The target was the SnoaL-like domain-containing protein.

Target sequence: MVDREKAQTPEDLTRLFVERSNAGDARGVAELYEPDAVMAYPPGEVTVGRAAIEALWASVLAHRPRFTPEPPLPTLLSGDLALTSTPPSDGAGARAQVARRQPDGTWLRVLDQPEFRRP

Starting nanobody sequence: QVQLQESGGGLVQAGGSLRLSCTTSGFTSSTLFNSWFRQAPGEEREFVGAILGFFNSRDYADSVKGRFTISRDNAKNTFYLQMNSLKTEDTAVYYCARTDLKSDPKTYDVWGQGTQVTVSS

Predicted structure:
Amino acid sequence: MVDREKAQTPEDLTRLFVERSNAGDARGVAELYEPDAVMAYPPGEVTVGRAAIEALWASVLAHRPRFTPEPPLPTLLSGDLALTSTPPSDGAGARAQVARRQPDGTWLRVLDQPEFRRP
Amino acid sequence: QVQLQESGGGLVQAGGSLRLSCTTSGFTSSTLFNSWFRQAPGEEREFVGAILGFFNSRDYADSVKGRFTISRDNAKNTFYLQMNSLKTEDTAVYYCARTDLKSDPKTYDVWGQGTQVTVSS
Repeated sequence: MVDREKAQTPEDLTRLFVERSNAGDARGVAELYEPDAVMAYPPGEVTVGRAAIEALWASVLAHRPRFTPEPPLPTLLSGDLALTSTPPSDGAGARAQVARRQPDGTWLRVLDQPEFRRP
Repeated sequence: QVQLQESGGGLVQAGGSLRLSCTTSGFTSSTLFNSWFRQAPGEEREFVGAILGFFNSRDYADSVKGRFTISRDNAKNTFYLQMNSLKTEDTAVYYCARTDLKSDPKTYDVWGQGTQVTVSS
């Protein structure tokens, strides 16, 4: 059993996503998502569920990309929901994620729009 | 089907700059990397650089690092190669290519037709 850091804030999810992606840890990236989470990737498609997100991200990480942190917009928080986002930059559209507070107080992603693009 | 079209090639003096464009048309949403290659006469095709369409991951051949920059405009389905401090050895036909999300690493399944860059001394 791998004992990975859990996100204590919604912003931790973005940090851990970058760290685990750069470490080649697709399982660890998928663990940042709820079991039924939805990611709008690849462009024009949706990937539903933690297992599918793991398989998708394993394919991405097989190419050994290097991710860098991006300056975020302020987090919007309402009850157990948070919206994290990144403004348009570097020729790409804005990014947004909805996270939900778990019973143990940690956070997982529920919805992930990696880039707002016209389909 | 996916098509790639390069533009912006031409003749430029050494030390000069040139910006190439690659526009994607046709149906596909699965592009993982957009890449640039070049080929001089009598040489094998050489990797120049690539950009990941998800976060801002970029990679460059050592021969062009610091001189060439890849950028994109995802709203226009276009990515670019900015070539600065050009040298005569940069003379080549430049091709853009893509890697599909589900392809093996470094497999390029769609190529453009190429654009000529000639650097004069």

All structures and binding effects here were computed, so experiments might show something different.

## Variant 1: F55G and N56S

The CDR2 substitutions F55G and N56S left predicted binding about unchanged, and the starting design remained the running best. Glycine gave up the ring's packing against target F67, while the hydrogen bond from position 56 moved from target T68 to E70. New packing by binder F33 and L101 may have compensated.

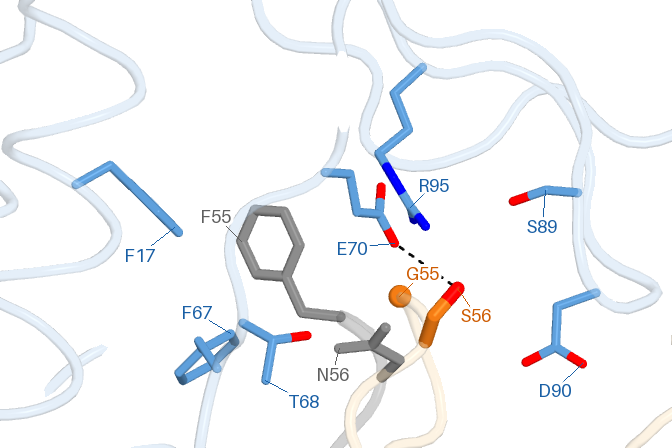
N56S and F55G near target F67, T68, E70 and R95, with old side chains gray, new ones orange and target residues blue. These views use one predicted model apiece and draw its polar contacts as dashes; the description keeps to bonds found in a majority of the models.

## Variant 2: S29N and P105T

With S29N in CDR1 and P105T in CDR3, the score hardly moved, and neither was kept. Position 29 exchanged packing against target P43 for a hydrogen bond to E45. Threonine only grazed target A62, where proline had rested, so a small gain and loss may have cancelled.

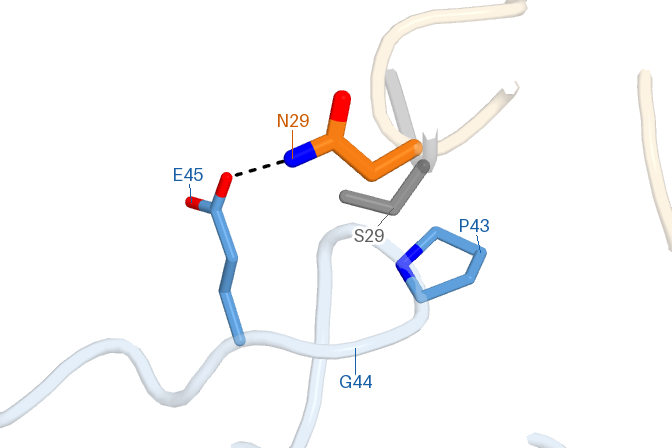
S29N beside target P43, G44 and E45.

## Variant 3: R58I and K106N

Combining R58I in CDR2 with K106N in CDR3 was predicted to impair binding severely. Binder R58 had formed a salt bridge with target D90, whereas K106 had scarcely reached target H63. Losing the bridge seemed the likelier cause, but the variant could not be placed reliably on the target, leaving its contacts unknown.

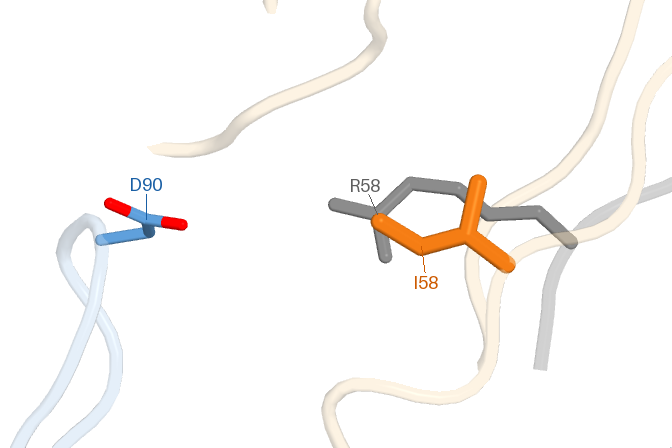
R58I with target D90.

## Variant 4: L52I and N56L

The CDR2 pair L52I and N56L was inferior by the score. Isoleucine retained contact with target P65 but lost F67. Leucine at 56 replaced a hydrogen bond to target T68 with packing against E70 and D90, acidic partners ill suited to a hydrocarbon. Framework R72 also lost its salt bridge to target D90.

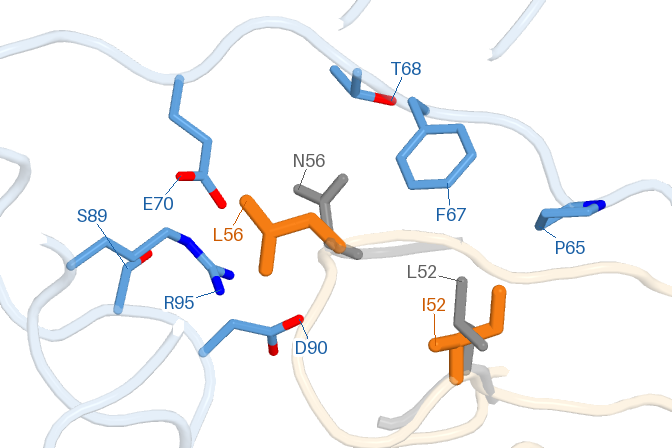
N56L and L52I among target P65, F67, T68, E70 and D90.

## Variant 5: S57F and R58K

S57F and R58K, both in CDR2, were together predicted to impair binding. Phenylalanine still lay against target P65 and R66 but lacked the hydroxyl that had bonded to the R66 backbone. Lysine preserved the salt bridge to target D90, although binder R72 lost its own. These polar losses plausibly outweighed added packing by binder F33.

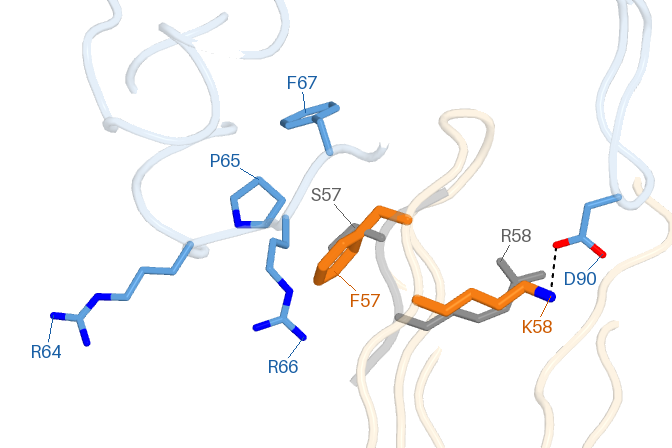
S57F and R58K near target P65, R66 and D90.

## Variant 6: N56M and R58H

Placing N56M and R58H in CDR2 gave a variant inferior by the score. Position 56 traded its bond to target T68 for contacts with E70, S89 and D90, and histidine reduced the salt bridge with target D90 to a hydrogen bond. Binder R72 lost its bonds to that aspartate too, suggesting that charge pairing there mattered.

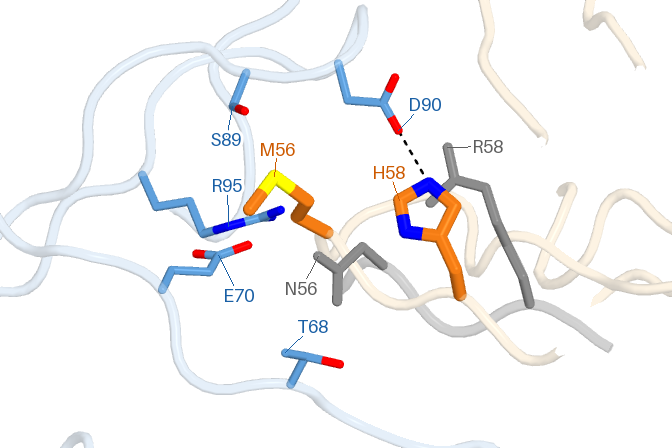
N56M and R58H with target T68, E70, S89 and D90.

## Variant 7: L32H and D100Q

L32H in CDR1 with D100Q in CDR3 was far inferior by the score to the starting design, still the running best. Binder L32 had nestled against target V60 and H63, while D100 had no stable target contact. No dependable binding arrangement emerged. A polar ring at a hydrophobic contact could have been responsible, as could a disturbed CDR3.

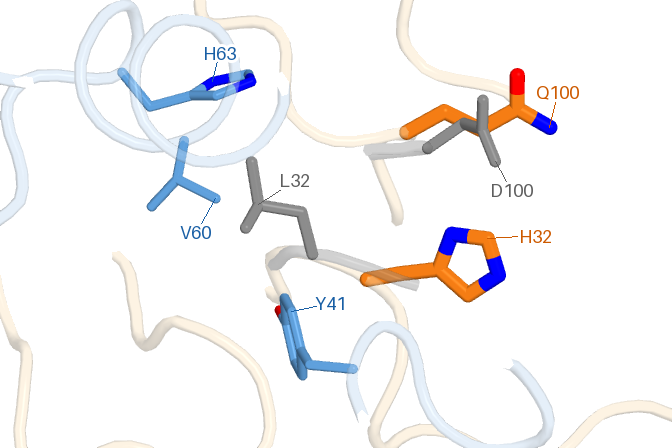
L32H and D100Q with target Y41, V60 and H63.

## Variant 8: S30G and G53S

S30G in CDR1 with G53S in CDR2 was predicted to improve binding and became the running best. Neither position had engaged the target steadily before. Now G30 formed a backbone-to-backbone hydrogen bond with target P43, while S53 packed against that proline and made a backbone hydrogen bond to target Y41. Glycine's flexibility may have let CDR1 settle closer, though neither substitution was tested alone.

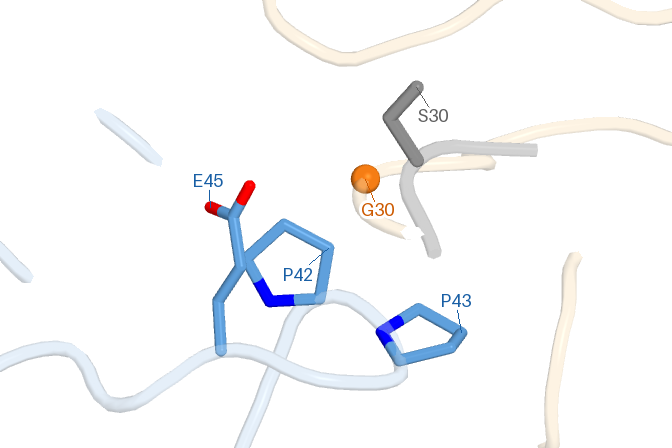
S30G beside target P42, P43 and E45.

## Variant 9: L101I and P105N

The CDR3 substitutions L101I and P105N scored about level with the new running best and were dropped. Position 101 shifted its packing from target P42 to S59 and H63, while position 105 lost a backbone hydrogen bond to target H63. The loop apparently exchanged contacts of similar worth.

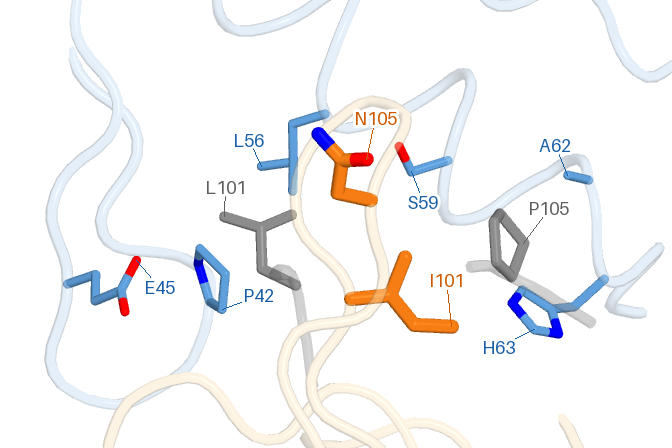
L101I and P105N near target P42, S59 and H63.

## Variant 10: F54V and D100E

Pairing F54V in CDR2 with D100E in CDR3 proved superior by the score, and both were carried forward. Valine lost target P43 but kept the contacts with Y41, P114, E115 and R95, so a ring appeared unnecessary. Position 100 still had no steady partner, and binder S29 switched its hydrogen bond from target E45 to the G44 backbone. These contacts did not clearly explain the gain.

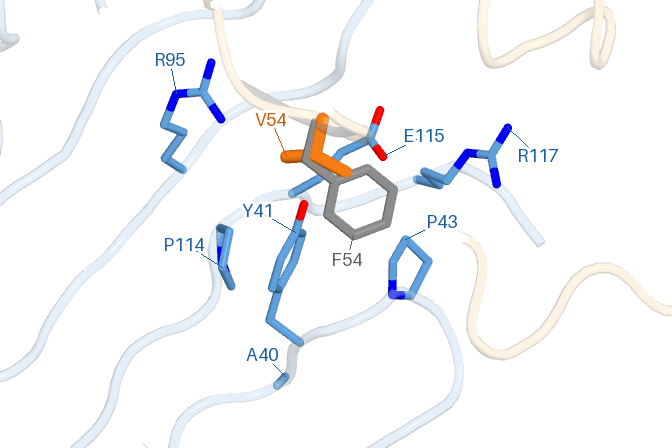
F54V among target Y41, P43, R95, P114 and E115.

## Variant 11: F33T and S53E

Introducing F33T in CDR1 and S53E in CDR2 was predicted to impair binding. Position 33 still met target H63, and position 53 still met Y41 and P43, but binder S29, N56 and R72 lost hydrogen bonds to the target backbone. The smaller side chain or the added charge may have shifted the loops.

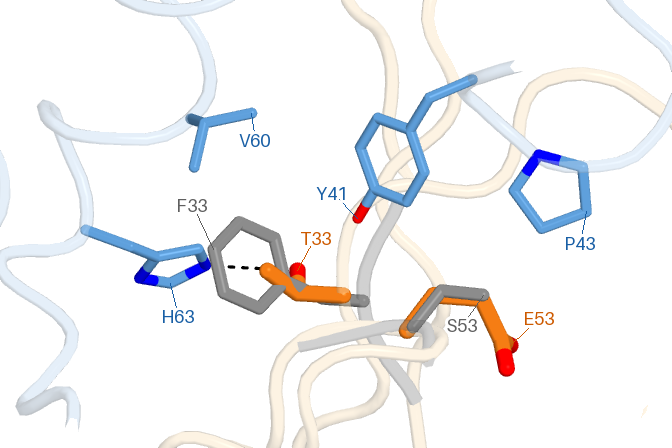
S53E and F33T with target Y41, P43, V60 and H63.

## Variant 12: V54F and F55G

The CDR2 reversion V54F, combined with F55G, was far inferior by the score. In the running best, F55 filled a hydrophobic pocket of target F17, M39, Y41, W57, F67 and P114. Glycine vacated it, F54 moved partway in, and binder G30 lost its bond to target P43. F55G had perhaps been tolerated in variant 1 because the ring then engaged only target F67.

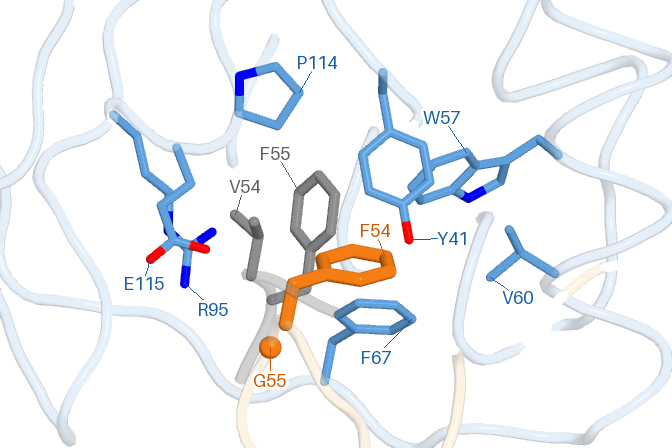
V54F and F55G near target Y41, W57, F67 and P114.

## Variant 13: L32Y and L52F

L32Y in CDR1 and L52F in CDR2 were jointly predicted to impair binding greatly. Leucine at 32 had fitted against target Y41 and V60, but tyrosine only brushed Y41 and R117. Although F52 added target P65 to its contacts, binder S53 lost its hold on target Y41 and P43. The larger rings probably crowded this region.

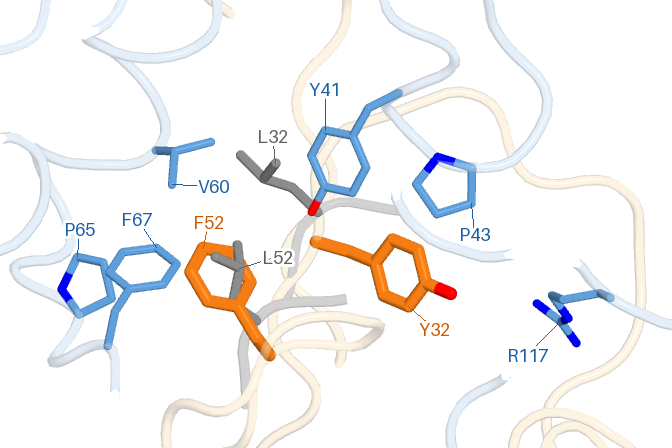
L52F and L32Y among target Y41, V60, P65 and F67.

## Variant 14: F33W and R58N

By the score, F33W in CDR1 with R58N in CDR2 was inferior. Tryptophan kept contact with target H63 and extended to P65, but the short, neutral asparagine gave up the salt bridge to target D90. That loss likely outweighed the extra packing, consistent with the earlier replacements of R58.

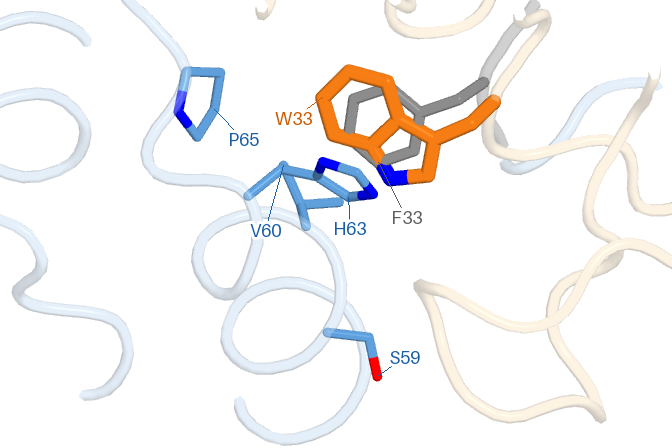
F33W beside target V60, H63 and P65.

## Variant 15: F27S and P105Y

The variant carrying F27S in CDR1 and P105Y in CDR3 was predicted to improve binding and took over as the running best. Proline had lacked a steady contact, whereas tyrosine lay against A55 on a target helix and made a backbone hydrogen bond to S59. This foothold was the likelier source of the gain, since position 27 engaged no target residue consistently before or after.

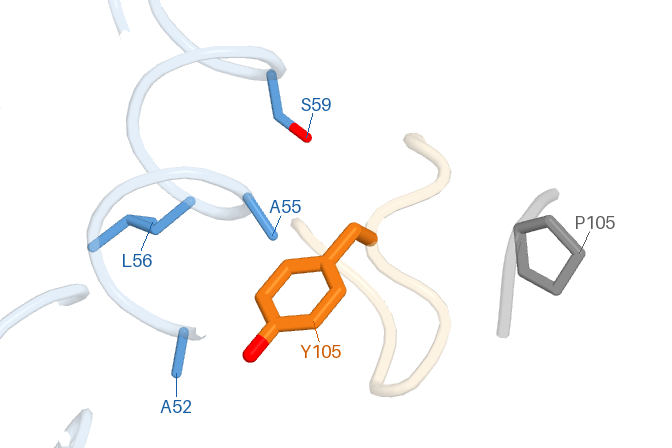
P105Y near target A55, L56 and S59, with the old binder laid onto the new pose.

## Variant 16: G30F and L32I

Changing CDR1 with G30F and L32I made the design far inferior by the score. Phenylalanine kept the backbone bond to target P43 and added packing against E45. Isoleucine stayed with target Y41 and P42 but lost V60, and binder S53 no longer packed against target P43. Reduced loop flexibility or isoleucine's branching may have hurt, though the contacts only partly explained so large a drop.

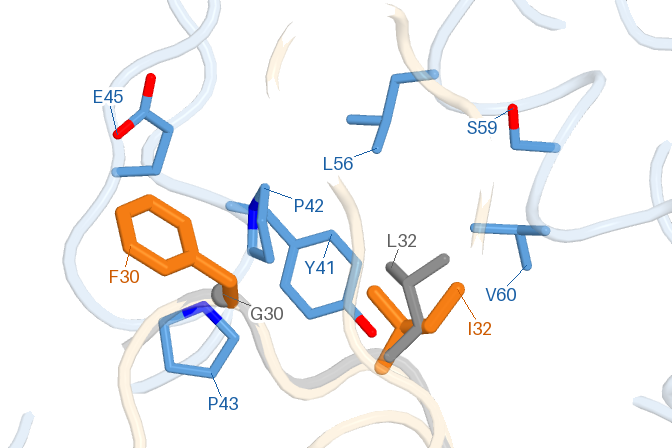
L32I and G30F with target Y41, P42, P43, E45 and V60.

## Variant 17: F55L and Y105N

F55L in CDR2 plus Y105N in CDR3 was predicted to impair binding. Leucine reached only W57 and F67 in the target pocket that phenylalanine had filled, and asparagine made just glancing contact with target A55. Both substitutions removed aromatic packing, so either could have contributed.

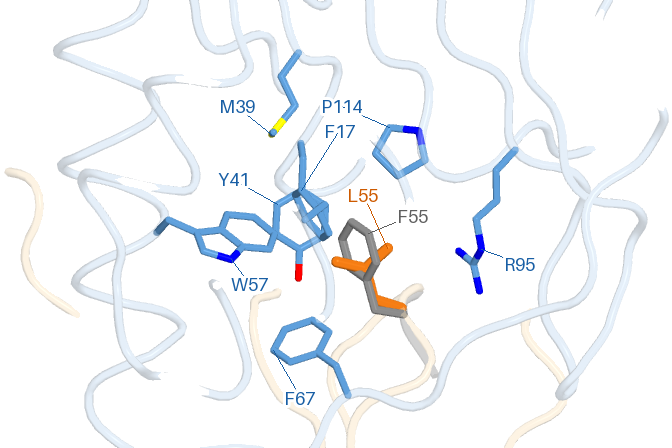
F55L among target F17, M39, Y41, W57, F67 and P114.

## Variant 18: T31W and S53Y

With T31W in CDR1 and S53Y in CDR2, the design was inferior by the score. Tryptophan, like threonine, only skimmed target Y41, P42 and P43. Tyrosine retained serine's contacts and added a hydrogen bond to target R117, while framework N74 lost packing against target E115. The contacts offered no clear reason for the decline.

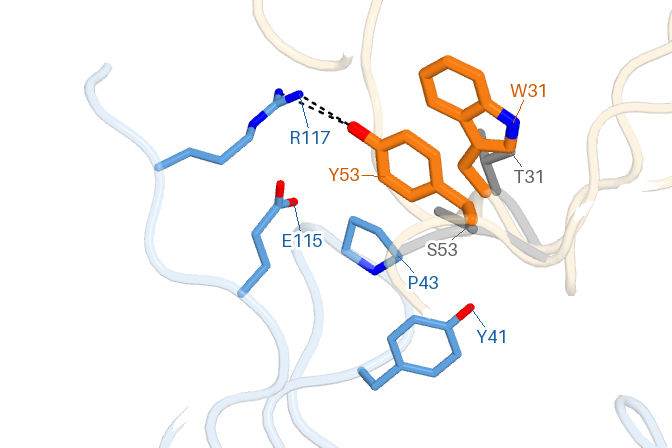
S53Y and T31W near target Y41, P43, E115 and R117.

## The overall best design

Variant 15 was the overall best, far superior by the score to the starting design and with a confidently predicted interface. It carried F27S, S30G, G53S, F54V, D100E and P105Y.

Final sequence: QVQLQESGGGLVQAGGSLRLSCTTSGSTSGTLFNSWFRQAPGEEREFVGAILSVFNSRDYADSVKGRFTISRDNAKNTFYLQMNSLKTEDTAVYYCARTELKSDYKTYDVWGQGTQVTVSS

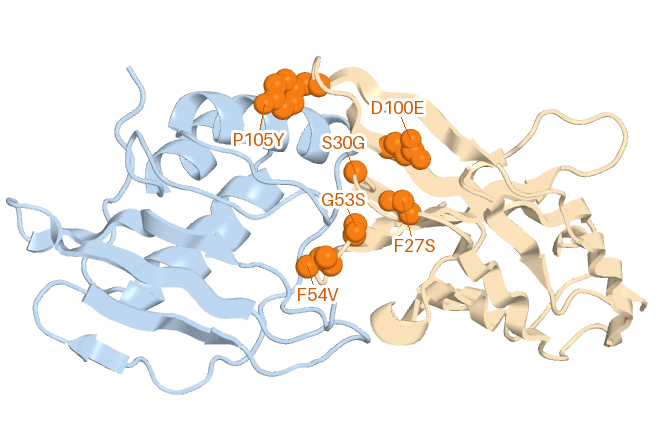
The whole final complex, with the target pale blue, the binder pale orange and side chains that differ from the start as orange spheres.

## What the target wanted from a binder

The predictions favored a hydrophobic core built around CDR2. Binder F55 filled the target pocket lined by F17, M39, Y41, W57, F67 and P114, with a compact valine beside it at 54. Leucines at 32 and 52 and phenylalanine at 33 gathered around target V60, and tyrosine at 105 extended the interface to target A55.

Around that core, they favored precise polar contacts. Glycine at 30 and serine at 53 made backbone hydrogen bonds with target P43 and Y41, and small polar residues at 56 and 57 followed target R66 to T68. Arginines at 58 and 72 paired with target D90, while framework N74 bonded to target G91, E115 and R117.

The predictions disfavored variants that replaced binder L32 or R58, put bulky residues at 30, 53 or 57, placed hydrophobic ones at 56, or shrank F55 once it occupied the pocket. Because substitutions came in pairs, these preferences for individual positions remained inferences.